Side-chain choices for an antibody Fv against a Micromonospora ribonucleoside-diphosphate reductase

An exposed patch of beta strands and loops poses an awkward chemical problem. Small nonpolar side chains sit among threonines, charged groups and bare backbone, so a binder has to bury the greasy parts without leaving the polar ones short of partners. That is the situation at this site on ribonucleoside-diphosphate reductase from Micromonospora, and the binder is an antibody Fv.

Target sequence: MTSTFVIDGVPGRLVTTATSNGEVGHVDLRAGTHNSTLAGLTDALSTAITTALRAGAPSTAFVDAFRRTRYVPAGATGDPHVPHATSLGDYLAQRLHHNHPDGPERP

Starting Fv: VH: EVQLVQSGAEVKKPGASVKVSCKASGYTFTLQLIHWVRQAPGQGLEWIGYIYPGKGSTTYARKFQGRVTMTADTSTSTVYMELSSLRSEDTAVYYCARGTDDNFWRFAYWGQGTLVTVSS VL: DVQVTQSPSSLSASVGDRVTITCRSSQSIEDSYGFNFLSWYLHKPGKAPQLLIYEASNRASGVPDRFSGSGSGTDFTLTISSLQPEDFATYYCQQETITSATFGQGTKVEIK

Computed backbone of the complex, before any changes:
């Protein structure tokens, strides 16, 4: 699965892949210009999440941790499936929840 | 049913500016980027930049920084591209384009094109 | 900036011929899971460009089966298996980054 977004003028892309079991096995969230701090940090975050998923962490742990976090860039996303996000982490959480419908019920 | 309809052909002198419009319909205007792409005679396609109409935020290709301005009017679902300090090499057909829902760089929807001629 | 270069710049072929156009990127565009963000477009004079192929090998909706894309990393190919009279056009590859899109210079296909 791939998607593109632009949040508060910051463009980005999300790539996720599933394992043979249909669970998320890889996350590649990238944002900002090449060689920027944001590009480097989103790459590092993606590596950390992917490593944790491969070590057996459930994707819902990241949904719960990132959903409704608030930091810039935030706002309208340019992704019709996730029209608004309160942070890049919130955008990722909404996309992971949308693409993994068997997740636990949310309050 | 996505449609992009552009303004008509323009003839301009060197040093002038041109403003081309692109009216969108068939989707939620504020949720999708609009790109501008041009083709000069005998040349290839060239990406100019995009505007995100919901915020008015823009990104321009380096070549066009300082000469291009893109704006949006959400009340008419119309984007505008203005190119200033025109030169003869700016003679081209200018297209607006919209990406797919999954990837806004994948230009699936195009306007009919607007010929801009720059001559003395 | 990523640059893409097409070859050949032009070619002439007969109806029914197999035509191959190549696109080379100055940097690898394959992501860590093998996704290649390269598209192919067809452009006829007086018409808007038409998306043919996306992600190197996926055919866009309504595009005939004679069009196929392949390749990865830096080297990509568009193949027309049996050239038809309506396939006279200029073909462009397009590479995307997070912040930009870059078109190749184009390959003009002329029907003999």
């Amino acid at each position: 699965m791939t998607s593109t977004f632009v949040i508060d003028g910051v463009p980005g892309r999300l790539v996720t892949t599933a394992t043979s079991n249909g669970e998320v096995g890889h996350v590649d969230l990238r944002a900002g210009t090449h060689n920027s701090t944001l590009a480097g940090l989103t790459d590092a975050l993606s590596t950390a999440i992917t490593t944790a998923l491969r070590a057996g962490a459930p994707s819902t742990a990241f949904v719960d941790a990132f959903r409704r976090t608030r930091y810039v860039p935030a706002g309208a996303t340019g992704d019709p499936h996730v029209p608004h996000a309160t942070s890049l982490g919130d955008y990722l959480a909404q996309r992971l929840h949308h693409n993994h419908p068997d997740g636990p019920e949310r309050p | 049913e996505v449609q992009l309809v552009q303004s008509g052909a323009e003839v301009k002198k060197p040093g002038a500016s041109v403003k081309v419009s692109c009216k969108a319909s068939g989707y939620t205007f504020t949720l999708q980027l609009i790109h501008w792409v041009r083709q000069a005679p005998g040349q290839g396609l060239e990406w100019i930049g995009y505007i995100y109409p919901g915020k008015g935020s823009t990104t321009y290709a380096r070549k066009f920084q300082g000469r291009v301005t893109m704006t949006a009017d959400t009340s008419t679902s119309t984007v505008y591209m203005e190119l200033s300090s025109l030169r003869s090499e700016d003679t081209a057909v200018y297209y607006c384009a919209r990406g797919t829902d999954d990837n806004f760089w994948r230009f699936a929807y195009w306007g009919q094109g607007t010929l801009v001629t720059v001559s003395s | 900036d990523v640059q893409v270069t097409q070859s050949p710049s032009s070619l002439s072929a007969s109806v029914g011929d197999r035509v191959t156009i190549t696109c080379r990127s100055s940097q690898s565009i394959e992501d860590s899971y093998g996704f290649n963000f390269l598209s192919w477009y067809l452009h006829k004079p007086g018409k808007a460009p038409q998306l043919l192929i996306y992600e190197a090998s996926n055919r866009a909706s309504g595009v005939p089966d004679r069009f196929s894309g392949s390749g990865s990393g830096t080297d990509f190919t568009l193949t027309i298996s049996s050239l038809q009279p309506e396939d006279f056009a200029t073909y462009y590859c397009q590479q995307e980054t997070i912040t930009s899109a870059t078109f190749g210079q184009g390959t003009k296909v002329e029907i003999k």

HC and LC mark the antibody's heavy and light chains, numbered sequentially along each chain rather than by an antibody scheme. All structures and binding effects here are computed predictions, not experimental measurements. Each step mutates the parent, meaning the best design so far, and is compared with it.

Step 1, HC F104->T + LC T97->R, is predicted to be severely damaging. In the parent, HC F104 in CDR-H3 lies against target T4 and F5, and its backbone hydrogen bonds to T4, while LC T97 only grazes target R13. The variant cannot be placed reliably on the target. Losing the ring and putting one arginine near another are both plausible costs, but the pair does not separate them.

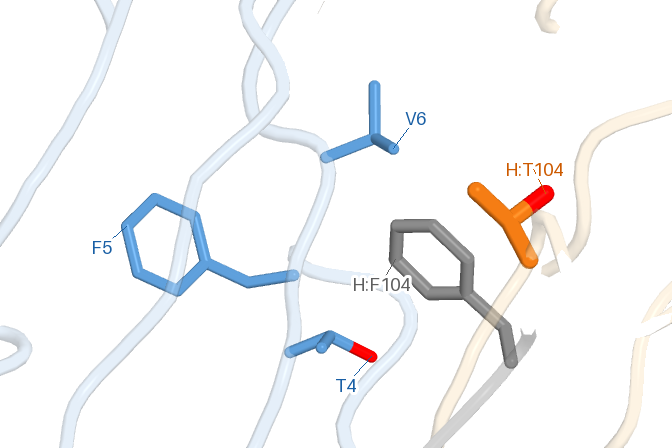
HC F104->T beside target T4, F5 and V6, with the old side chain gray, the new one orange and target residues blue. Dashes in these pictures mark polar contacts in a single prediction; the text goes by what most predictions agree on, which may be fewer bonds.

With HC D102->N + LC F35->Y in step 2, computed binding goes down. HC D102 makes a main-chain hydrogen bond with target T4, and LC F35 in CDR-L1 covers target T2, V15 and T17. Both mutations look conservative, yet one removes a charge and the other adds a hydroxyl to a packing ring. The new binding mode is uncertain, and either could be responsible.

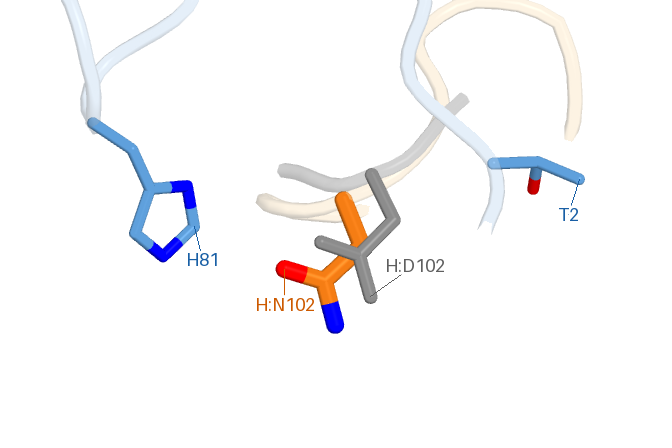
HC D102->N near target T2 and H81, with the variant laid onto the parent's pose.

Step 3, HC Y50->V + LC T97->S, comes out far behind in the prediction. HC Y50 only brushes target V6 and P11, as LC T97 does target R13, and the variant has no dependable pose. Such light contacts do not explain the loss; perhaps these residues support the antibody's own loops.

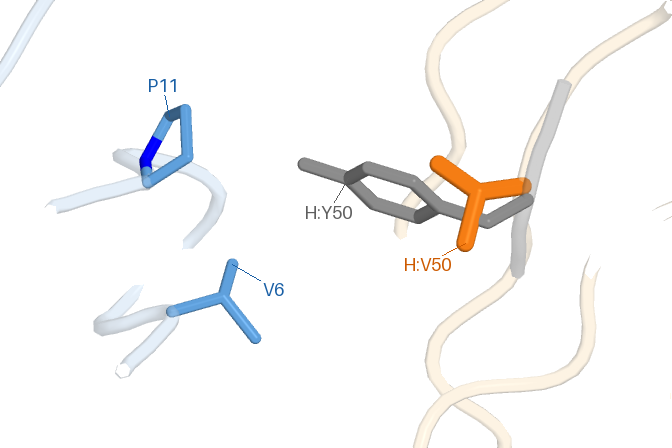
HC Y50->V near target V6 and P11, overlaid on the parent's pose.

In step 4, LC I98->Q + LC T99->W, predicted binding is much weaker. In CDR-L3, LC I98 rests on target P11, G12 and R13, and LC T99 on target P11 and T33. A polar amide may suit that surface poorly, or tryptophan may be too large, but there is no trustworthy model of the variant complex to settle it.

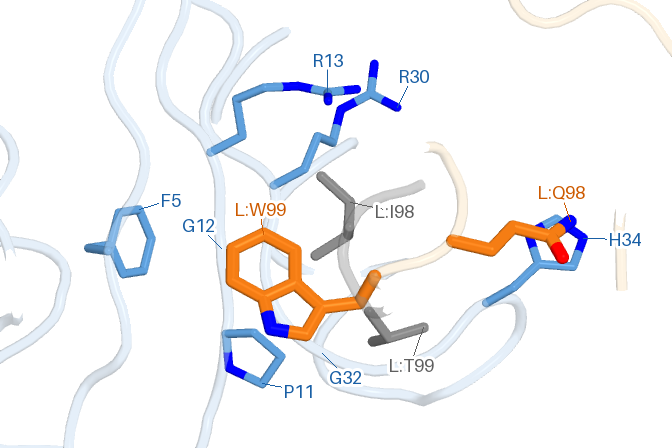
LC I98->Q + LC T99->W on the parent's pose, among target residues including P11, G12, R13 and R30.

Step 5 is HC F104->H alone, which underperforms badly in silico. The parent's phenylalanine packs against target T4 and F5, whereas the histidine variant finds no convincing placement. Histidine keeps a flat ring but is smaller and more polar, suggesting that this spot needs hydrophobic surface. That would also fit the threonine in step 1.

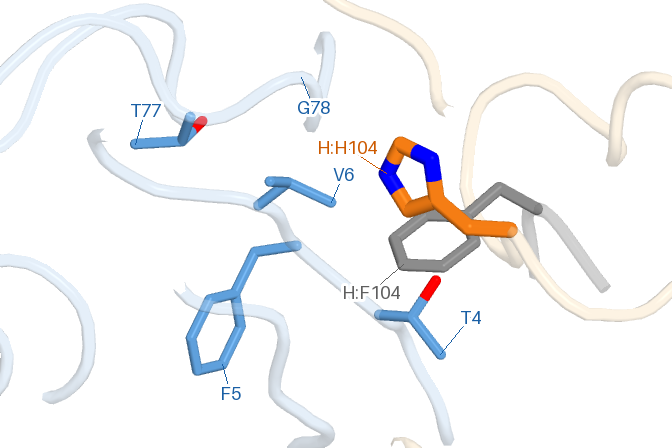
HC F104->H with target T4, F5, V6, T77 and G78.

Step 6, LC Y33->N, is predicted to be advantageous. The CDR-L1 tyrosine lies on target T17 and H26 and hydrogen bonds to target R54. Asparagine instead sits against target V15, H26 and D28, hydrogen bonding to H26 and D28. A short amide that can both donate and accept seems a better match for this polar stretch of strand. This variant becomes the parent.

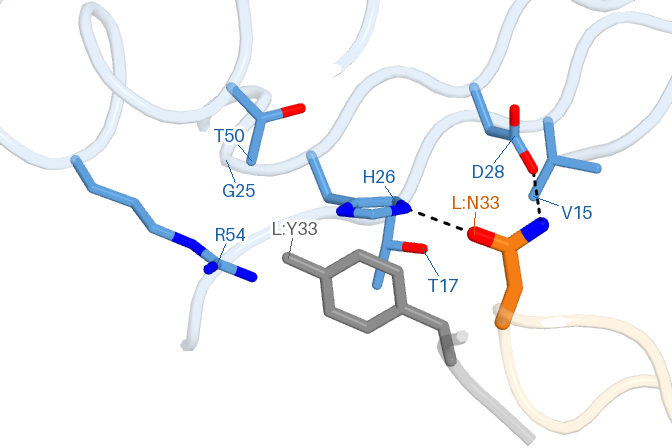
LC Y33->N among target residues including V15, T17, H26, D28 and R54.

For step 7, HC D102->Y + LC I98->L, computed binding goes down sharply. In this parent, HC D102 forms a salt bridge with target R95 as well as its backbone bond to target T4, and LC I98 contacts target P11, G12 and R30. Tyrosine removes the charge and leucine moves the side-chain branch. No reliable pose emerges, and the pair alone cannot apportion the loss.

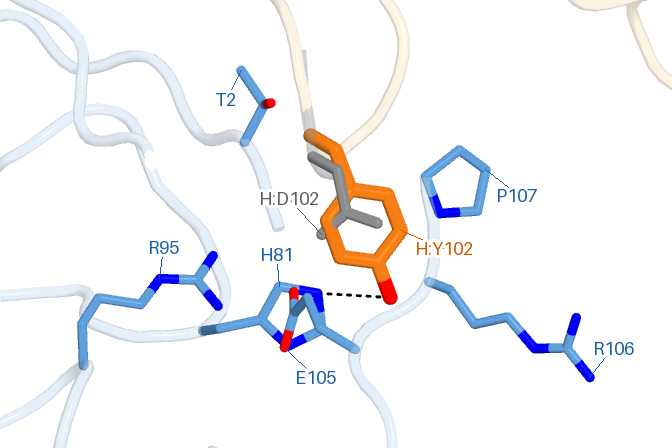
HC D102->Y with target residues including T2, H81 and R95.

Step 8 makes HC D102->Y by itself, and it is predicted to be highly damaging. Again the complex is poorly defined. Loss of the salt bridge to target R95 is a likely reason, possibly with added crowding, and a need for charge would fit the asparagine in step 2. This mutation could account for step 7, so the effect of LC I98->L remains unknown.

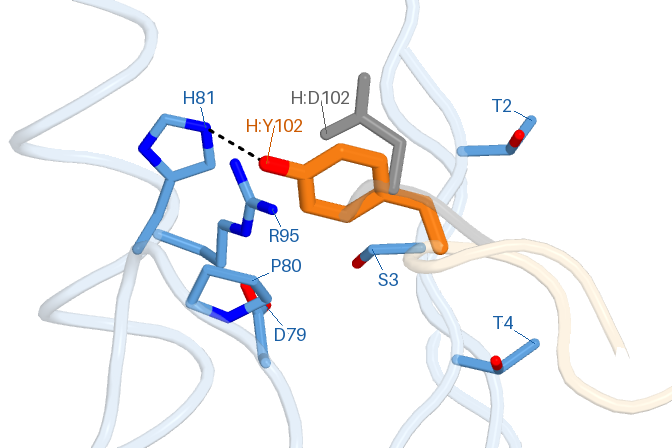
HC D102->Y with target residues including T4, D79, P80, H81 and R95.

LC F37->I, step 9, comes out well behind in the prediction. The CDR-L1 ring lies against target T2 and R13, and with isoleucine the Fv has no settled position. Both side chains are hydrophobic, so shape and reach probably matter: a flat aromatic face can lie along an arginine as a branched chain cannot.

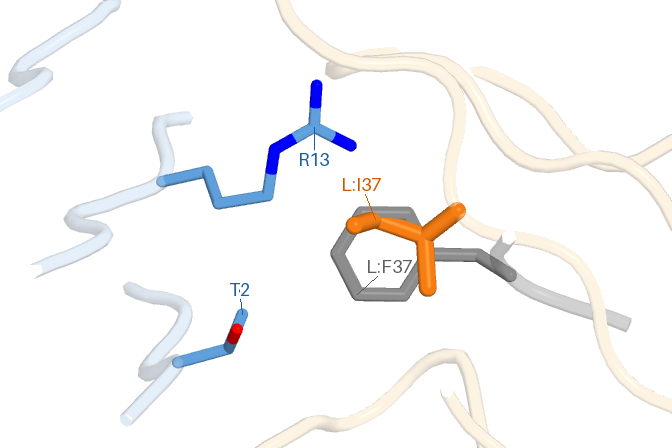
LC F37->I beside target T2 and R13.

With HC Q32->Y in step 10, predicted binding is stronger. The CDR-H1 glutamine hardly reaches target P80, while tyrosine packs against it. Aromatic faces pair well with proline rings, which plausibly explains the gain. The mutation is carried forward alongside LC N33.

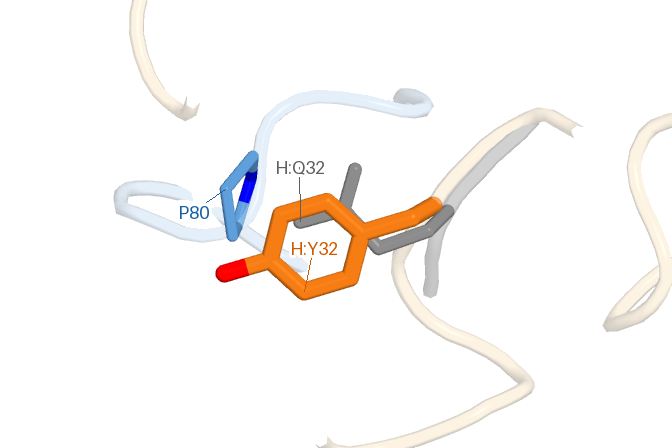
HC Q32->Y beside target P80.

Step 11, HC Y50->V + LC F35->L, underperforms by a wide margin in silico. In the parent, HC Y50 skims target V6 and LC F35 covers target V15; the variant's contacts cannot be read with confidence. Both pairs containing HC Y50->V fare very poorly, which casts suspicion on it without isolating it.

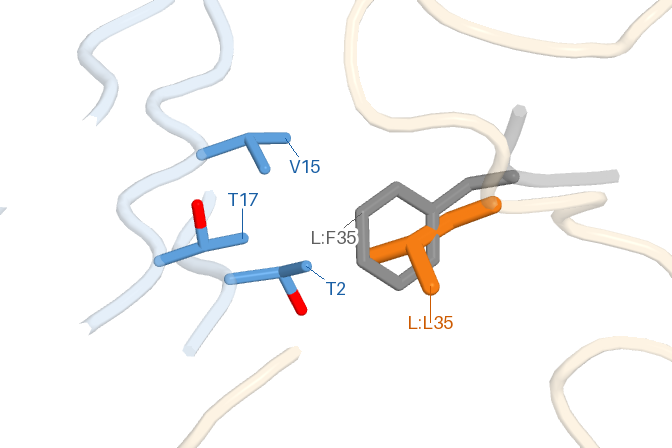
LC F35->L near target T2, V15 and T17, superimposed on the parent's pose.

In step 12, HC L33->Y, computed binding goes down steeply. The CDR-H1 leucine touches target V6. Tyrosine keeps that contact, reaches target G78 and hydrogen bonds to the V6 backbone. Elsewhere, LC T97 gains a backbone hydrogen bond to target R13, but HC Y52 loses its bond to the backbone of target G78. The new contacts may not repay the cost of burying a hydroxyl and disturbing a neighbor.

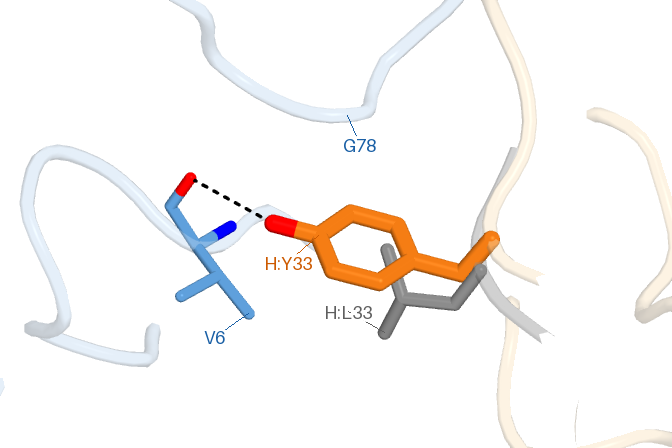
HC L33->Y with target V6 and G78.

Step 13, HC L33->F, comes out behind in the prediction. Like tyrosine, phenylalanine extends the contact from target V6 to G78, but the penalty is smaller. The comparison suggests that a ring fits less comfortably than leucine in this parent, and that the hydroxyl adds a cost of its own.

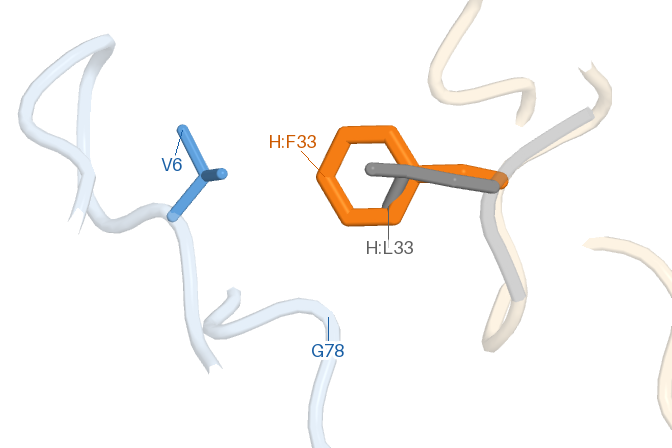
HC L33->F with target V6 and G78.

Step 14, HC L33->F + HC S57->W, outperforms the parent in silico. HC F33 again meets target V6 and G78. In CDR-H2, HC S57 has no lasting contact, whereas tryptophan covers target V6 and A76. In exchange, HC L31 leaves target P83, and HC Y52 loses its contact with target A76 and its hydrogen bond to G78. Since only the tryptophan differs from step 13, its added nonpolar packing probably drives the gain, though whether it needs HC F33 is untested. Both mutations enter the parent.

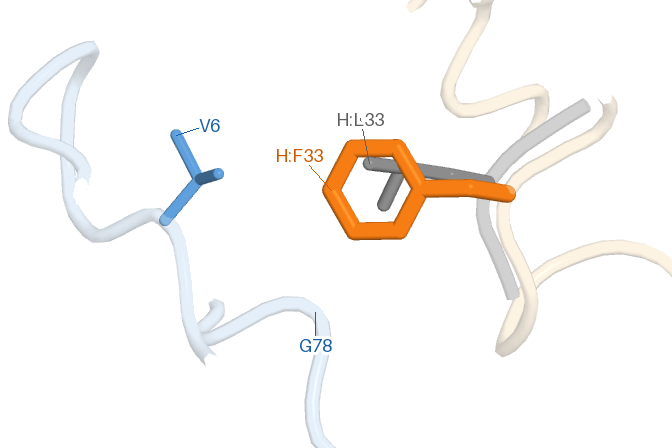
HC L33->F in the double mutant, with target V6 and G78.

For HC Y32->V + HC Y52->R, step 15, predicted binding is far weaker. The parent's tyrosines sit on the same target loop, HC Y32 on P80 and HC Y52 on G78. The variant yields no credible pose. Presumably a short valine and a flexible, charged arginine cannot reproduce that flat cover, though their shares are unknown.

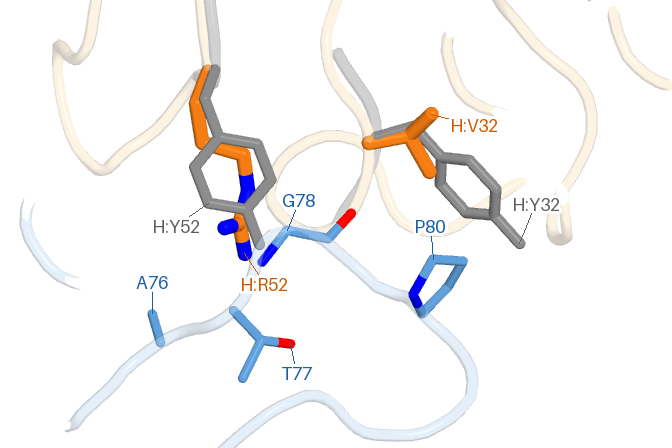
HC Y32->V + HC Y52->R laid onto the parent's pose, with target A76, T77, G78 and P80.

Step 16, HC Y32->R + HC Y52->P, is predicted to be very damaging. The same rings are taken away from target P80 and G78, and the placement is again uncertain. Proline could also distort CDR-H2, so the loss may involve loop shape as well as packing.

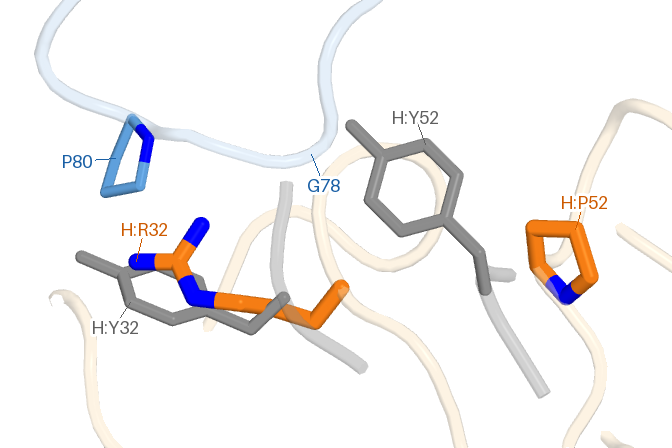
HC Y32->R + HC Y52->P with target G78 and P80.

With HC Y32->M in step 17, computed binding goes down a long way. Methionine still contacts target P80. Around it, HC W57 shifts from target A76 to I7 and D8, and HC D101 from target H81 to P80. Merely touching the proline is apparently not enough, and a rigid ring may hold this side of the interface in register better than a flexible chain.

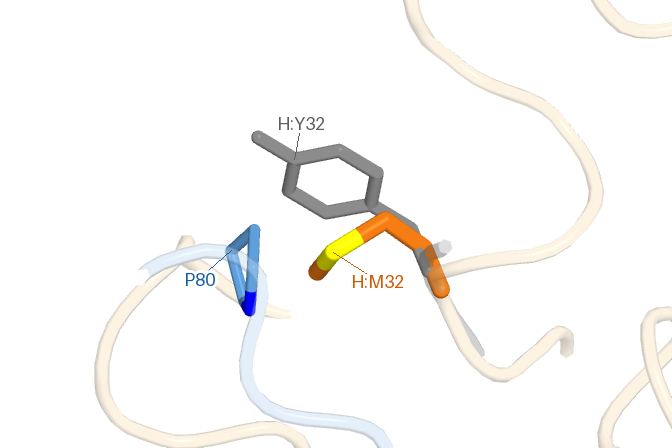
HC Y32->M beside target P80.

Step 18, LC E55->Y, comes out far behind in the prediction. The CDR-L2 glutamate hydrogen bonds to target T2. Tyrosine does too and adds packing there, while LC S32 gains hydrogen bonds to target H26 and D28. These contacts do not explain the result, although the lost charge or added bulk might.

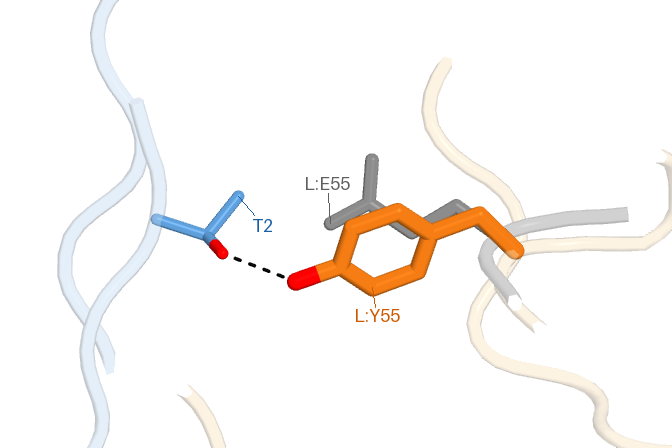
LC E55->Y beside target T2.

The best design overall is the step 14 variant, carrying HC Q32->Y + HC L33->F + HC S57->W + LC Y33->N. Its predicted binding is much stronger than that of the starting Fv, and its interface is modelled with moderate confidence.

Final Fv: VH: EVQLVQSGAEVKKPGASVKVSCKASGYTFTLYFIHWVRQAPGQGLEWIGYIYPGKGWTTYARKFQGRVTMTADTSTSTVYMELSSLRSEDTAVYYCARGTDDNFWRFAYWGQGTLVTVSS VL: DVQVTQSPSSLSASVGDRVTITCRSSQSIEDSNGFNFLSWYLHKPGKAPQLLIYEASNRASGVPDRFSGSGSGTDFTLTISSLQPEDFATYYCQQETITSATFGQGTKVEIK

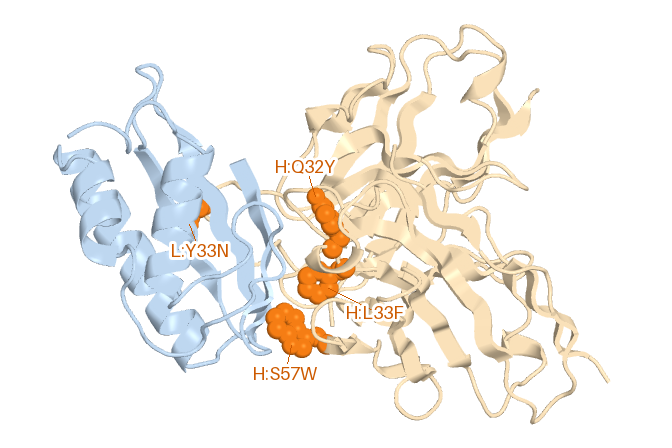
The whole final complex, with the target pale blue, the binder pale orange and side chains that differ from the start as orange spheres.

On the heavy chain, the predictions favor aromatic cover for the target's small nonpolar features: phenylalanine at HC 104 over target T4, F5 and V6, tyrosine at HC 32 on target P80, and tryptophan at HC 57 over target V6 and A76. They also favor aspartate at HC 102, opposite target R95. On the light chain, they favor a small amide at LC 33 beside target H26 and D28, phenylalanine at LC 37 against target R13, and glutamate at LC 55 near target T2. HC Y50, HC Y52, LC F35 and LC T97 through T99 look worth keeping, although that evidence comes only from paired mutations.

The predictions disfavor swapping the packing rings at HC 32, HC 104 and LC 37 for the smaller, more polar or more flexible side chains tried here, and replacing either acid with tyrosine. At HC 33, tyrosine is costly, and phenylalanine comes out ahead only together with HC W57. Extra contacts alone are a poor guide at this site, since several variants gain them while their computed binding goes down.